Designing a minibinder against a helix-turn-helix protein from Peptoniphilaceae

A phenylalanine stands out from one helix of this helix-turn-helix domain-containing protein from Peptoniphilaceae, with hydrophobic residues and charged groups nearby. A 74-residue minibinder with three helices is modelled against this site. Every structure and binding effect described here is computed, not measured.

Target sequence: MINVNKLKAIFVENGKNQKDVAKMLGISENTMSIKLKKGILNSDEIFKLIDIFEIKNPTDIFFVNDVTLEETKEN

Starting binder: MSDMDPRVVRRFGESLFEMIKEARKKLGEGETRRAAQNRLSQIFALFKDHAGEKKAKEMIALVERIAAEMLAAQ

Computed backbone of the complex, before any changes:
């Protein structure tokens, strides 16, 4: 799962709106909106975003729900 | 020479290091190891889907090396 808020903040910092990013990824704006609402991107999209925006902490953004630290620390 | 931007691979290594560092503060050694292995599996699956298994093996080895070097340096 993806930290959508953090990703959107990166878009804003780089002066890009969601339409711009969708174009960079080669998908429609509607598809981009759905993916962001679901917090799901495929590997090609993730790598493009990391490269384009020089994302420093990709695992904090792209694996948030799959990291068990918050959900499994009781166990 | 480099098919994948080495900066992207380094970003994953650095991010893995930070996750392990934080996990060590909150979890036992066994739980930290399992979390690290799970994250590496996620990264490897991402690399494999993007660049194929052979390239993903090269990339994940670099991710592991970067994280290990940073852990040793702290």
């Amino acid at each position: 799962m993806i930290n959508v808020n953090k990703l959107k903040a990166i878009f804003v910092e780089n002066g890009k709106n969601q339409k711009d990013v969708a174009k960079m990824l080669g998908i429609s704006e509607n598809t981009m909106s759905i993916k962001l609402k679901k917090g799901i991107l495929n590997s090609d999209e993730i790598f493009k975003l990391i490269d384009i925006f020089e994302i420093k902490n990709p695992t904090d953004i792209f694996f948030v729900n799959d990291v068990t630290l918050e959900e499994t620390k009781e166990n | 020479m480099s098919d994948m931007d080495p900066r992207v691979v380094r970003r994953f290594g650095e991010s893995l290091f930070e996750m392990i560092k934080e996990a060590r503060k909150k979890l036992g050694e066994g739980e930290t190891r399992r979390a690290a292995q799970n994250r590496l599996s996620q990264i490897f699956a991402l690399f494999k889907d993007h660049a194929g298994e052979k390239k993903a093996k090269e990339m994940i080895a670099l991710v592991e090396r970067i994280a290990a070097e940073m852990l040793a340096a702290q």

Each design is compared with the template, the best design so far. Changes are always made in the binder.

Which is predicted to bind more strongly, F12V+S15L or the template? In helix 1, binder F12 rests against target F47, I50, P58, T59 and F63, while binder S15 touches target N57 and P58 and hydrogen-bonds to T59. The template is predicted to bind more strongly. The variant has no reliable pose. Losing the broad ring, the hydroxyl or both could explain this.

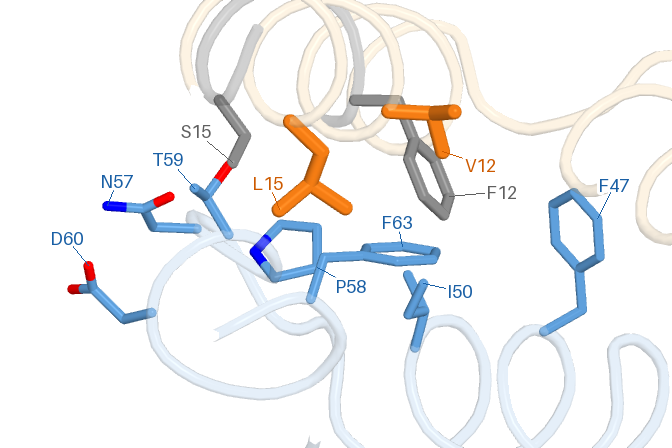
F12V+S15L near target I50, P58, T59 and F63, with old side chains gray, new ones orange and target residues blue. Throughout, dashed lines are the polar contacts of just the one model drawn; a bond that most other predictions lack is treated as absent in the text.

Is predicted binding gained or reduced with L27Y? Binder L27 lies in a loop and has no lasting target contact. Predicted binding is about the same, so the template stays. The tyrosine reaches target L69, but this peripheral contact seems to add little.

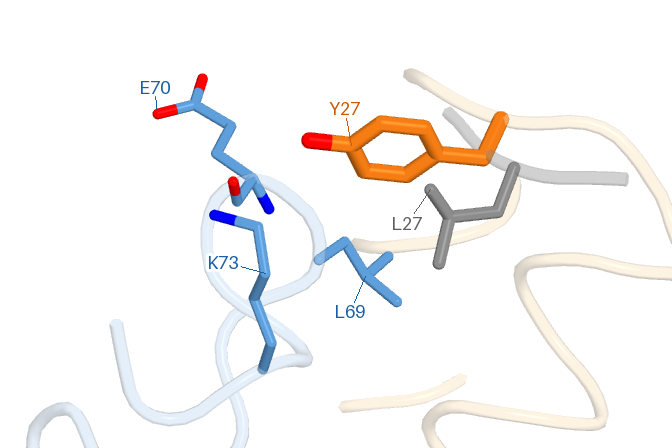
L27Y with target L69, E70 and K73.

How does H50K alter recognition of the target? Binder H50, in helix 2, hydrogen-bonds to target D44 and leans on target F47. Predicted recognition is essentially unchanged, and histidine stays. Lysine keeps the ring contact and forms a salt bridge with D44, while binder R11 gains a hydrogen bond to the backbone of target I50. One polar pairing with D44 apparently serves as well as the other.

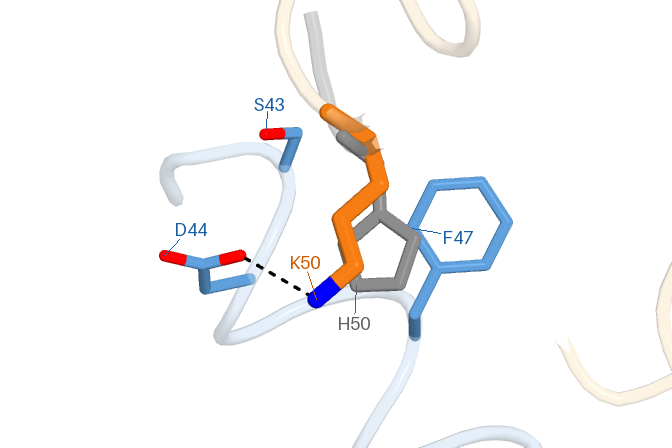
H50K with target S43, D44 and F47.

How does E14N rank against the template? Binder E14, in helix 1, only grazes target K56. The two look equivalent in the prediction, and the change is dropped. Asparagine hydrogen-bonds to target N57, and binder R11 again bonds to the backbone of target I50. Such bonds may barely repay the loss of bonds to water.

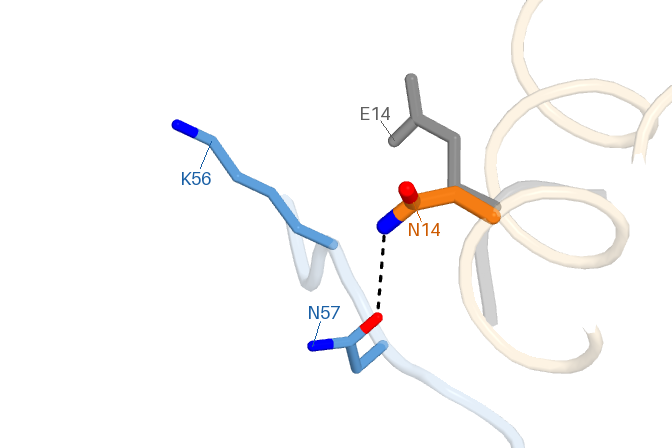
E14N with target K56 and N57.

Does F47N gain or lose predicted binding? The binder's own F47, in helix 2, lies against the target's F47. Predicted binding is reduced, so phenylalanine stays. No dependable pose emerges, probably because a small polar amide cannot replace a ring in this hydrophobic contact.

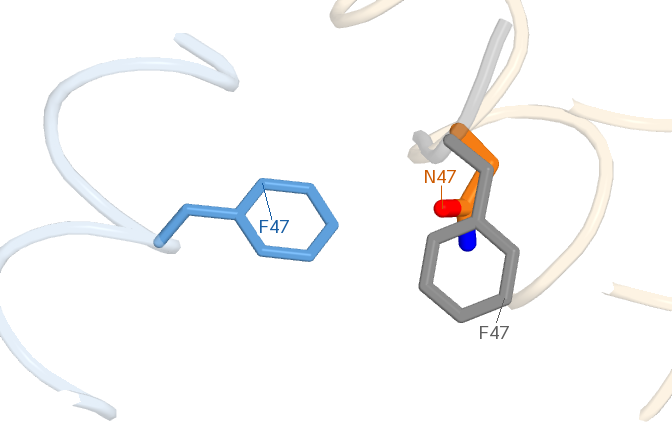
Binder F47N with the target's F47.

What does M4R do to recognition? Binder M4, at the start of helix 1, touches target F47. Predicted recognition improves greatly, and this design becomes the template. Arginine lies along target F47, K48 and D51 and forms a salt bridge with D51. Binder D5 also gains contact with target F47, while binder R11 loses target P58. The likely benefit is a long chain that packs well and delivers a positive charge to the aspartate.

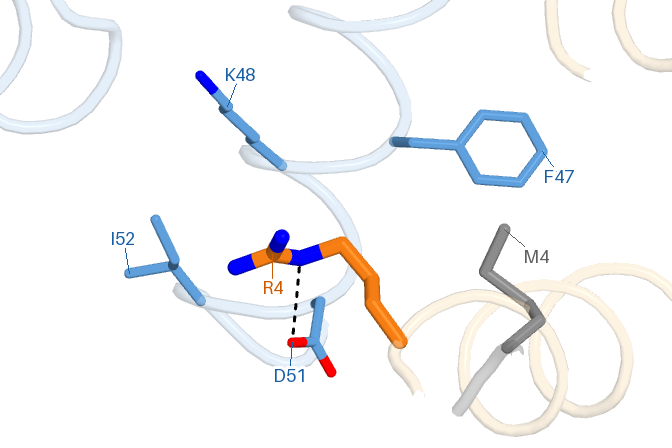
M4R with target F47, K48 and D51.

Which should bind more strongly, R11K+Q42L+L62E or the template? Binder R11 touches target I50 and E54, binder Q42 in helix 2 touches target F63, and binder L62 in helix 3 has no steady target contact. The variant appears stronger in the prediction, and all three changes carry forward. K11 keeps both contacts and adds target P58, L42 stays on F63, and E62 remains uninvolved. Leucine may suit the ring better than glutamine does, but no single change can be credited.

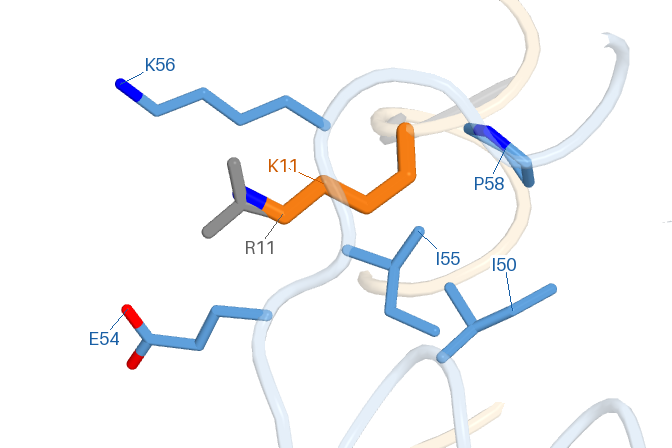
R11K with target I50, E54 and P58.

Is predicted binding gained or reduced with R4E+D5M? Binder R4 touches target F47 and K48 and pairs with D51, while binder D5 just brushes target F47. Predicted binding is sharply reduced, and the template stays. E4 touches only D51, M5 makes no lasting contact, and binder K11 loses target P58. Like charges now meet where a salt bridge was, a plausible cause, though D5M may contribute.

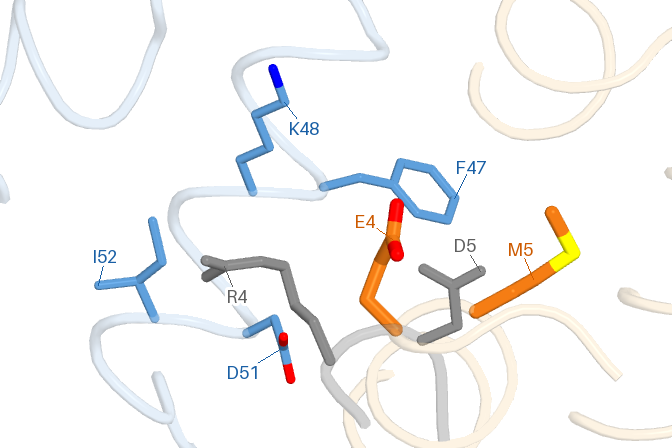
R4E+D5M with target F47, K48 and D51.

How does R4M+L71M alter recognition? Binder R4 spans target F47, K48 and D51, whereas binder L71, in helix 3, has no steady partner on the target. Predicted recognition worsens, so neither change is kept. M4 touches the same three residues without the salt bridge, and M71 stays out of contact. This suggests that packing alone does not replace the charge.

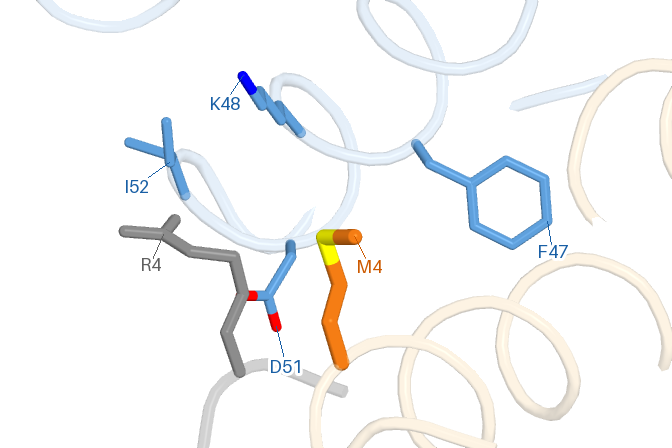
R4M with target F47, K48 and D51.

How does R4I+L46S+F47I rank against the template? Binder R4 pairs with target D51, binder L46 in helix 2 sits among target S43, I46, F47 and F63, and binder F47 meets the target's F47. The template is predicted to bind far more strongly and is retained. The variant finds no convincing pose. It gives up a salt bridge and hydrophobic bulk together, so the cost cannot be divided among the changes.

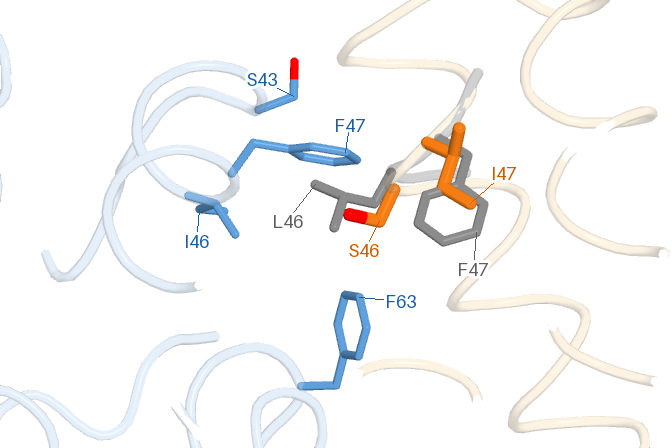
L46S+F47I, laid onto the earlier design's pose, with target S43, I46, F47 and F63.

Does R4L gain or lose predicted binding? Binder R4 lies across target F47 and K48 and pairs with D51. Predicted binding falls steeply, and arginine stays. No trustworthy pose is found. Leucine lacks the charge, and its shorter, branched shape may also fit less well than methionine's flexible chain.

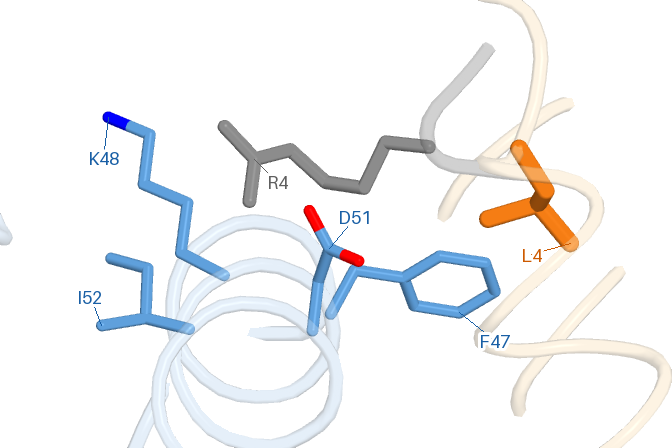
R4L, laid onto the earlier design's pose, with target F47, K48 and D51.

What does K11N do to recognition? Binder K11, in helix 1, reaches target I50, E54 and P58. Predicted recognition is much worse, so lysine stays. Asparagine keeps I50 and hydrogen-bonds to the backbone of target I55, but loses E54 and P58. The position seems to suit a long, positive side chain, which arginine and lysine both offer near the acidic E54.

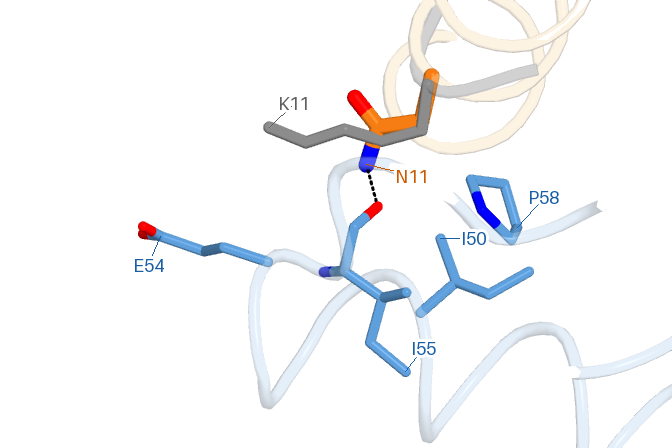
K11N with target I50, E54, I55 and P58.

Which should bind more strongly, R4F+R7E or the template? Binder R4 and R7, a turn apart in helix 1, both form salt bridges with target D51. The template is far stronger in the prediction and is kept. The variant cannot be placed with confidence. Removing both positive partners and putting an acid near D51 is the likely cause.

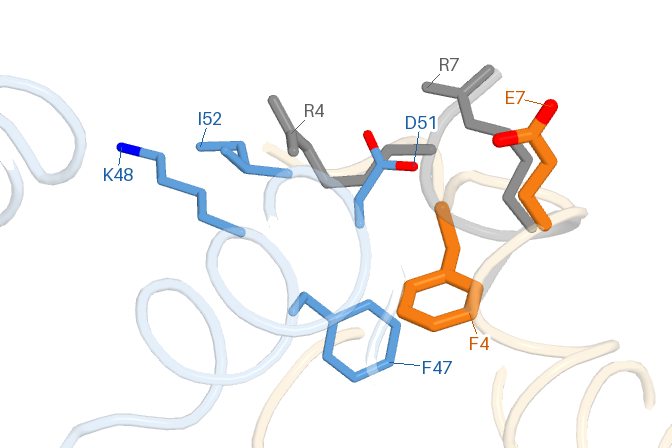
R4F+R7E, laid onto the earlier design's pose, with target F47, K48 and D51.

Is predicted binding gained or reduced with P6K+M19F? Binder P6 and M19, both in helix 1, have no steady target contacts. Predicted binding is gained, and this becomes the template. Neither new residue engages the target, and binder R4, K11 and I43 lose contact with target F47, P58 and F63, respectively. The contacts do not explain the gain; an effect on the binder's own fold is possible.

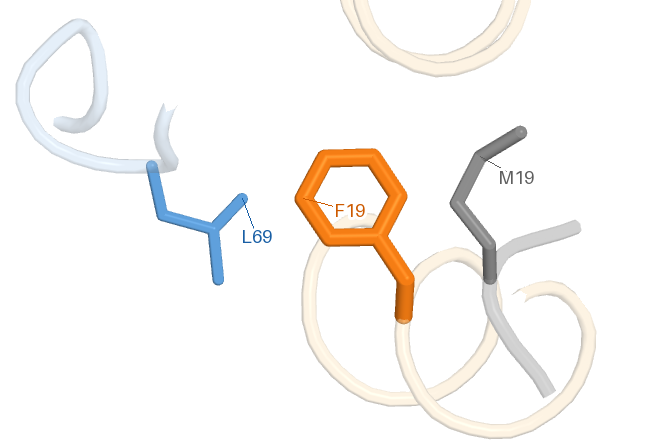
M19F with target L69.

How does D5N+F12Y+F19W alter recognition? Binder D5 touches target F47, binder F12 rests on target I50, P58 and F63, and binder F19 has no lasting target contact. Predicted recognition worsens, and the template stays. N5 keeps its contact, Y12 adds target T59, and W19 remains uninvolved. Binder R7 gains packing on target D51, while binder V8 loses D51 and binder L42 loses target D66. A hydroxyl may sit poorly in the hydrophobic patch, but the other changes could be responsible.

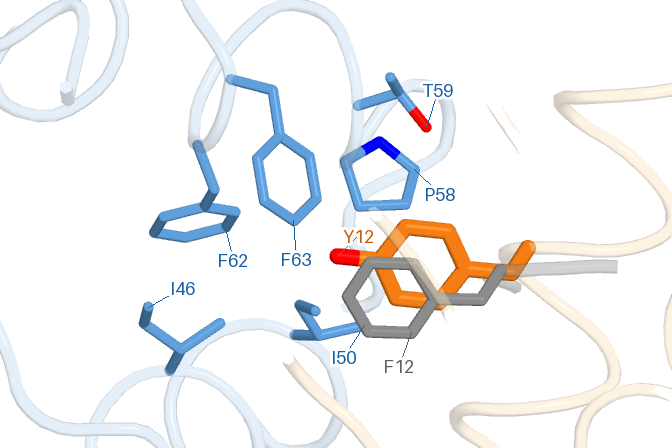
F12Y with target I50, P58, T59 and F63.

How does L46V rank against the template? Binder L46 nestles among target S43, I46, F47 and F63. The template is predicted to bind far more strongly and is kept. Valine no longer reaches target I46, and binder D5 and H50 lose packing on target F47 and D44, respectively. New contacts from binder K11, R39 and I43 do not compensate. The shorter side chain probably leaves a gap in the middle of the interface.

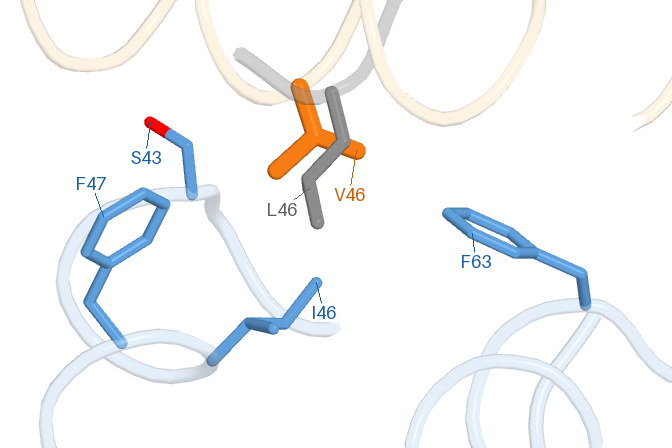
L46V with target S43, I46, F47 and F63.

The best design overall carries M4R+P6K+R11K+M19F+Q42L+L62E. It is predicted to bind far better than the starting binder, with a confidently modelled interface.

Final binder: MSDRDKRVVRKFGESLFEFIKEARKKLGEGETRRAAQNRLSLIFALFKDHAGEKKAKEMIAEVERIAAEMLAAQ

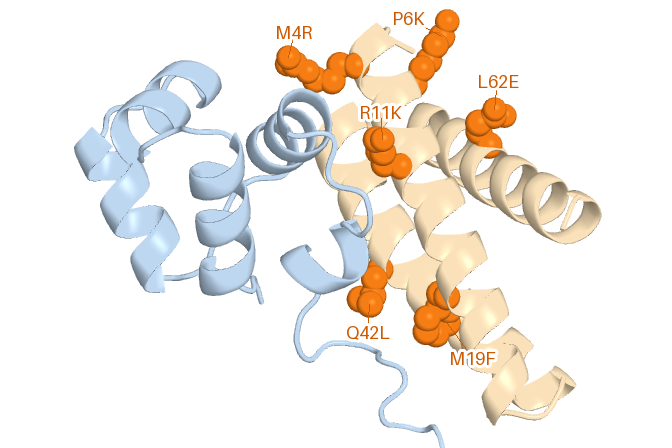
The final complex, with the target pale blue, the binder pale orange and side chains that differ from the start as orange spheres.

The predictions favor a well-filled hydrophobic center with positive charge at its rim. Binder L46 and F47 cover target F47, with leucine also reaching target I46 and F63, while binder F12 covers target I50, P58 and F63. Binder V8, L42 and M59 round out this surface. At the rim, the clearest preference is arginine at binder position 4, which joins R7 in pairing with target D51, followed by a long, positive side chain at position 11 near target E54. Histidine or lysine at binder position 50 serves target D44 about equally well.

The predictions disfavor smaller or polar replacements in the center, acidic or purely hydrophobic residues facing target D51, and a short side chain at binder position 11. Extra contacts at the periphery bring no clear predicted gain on their own.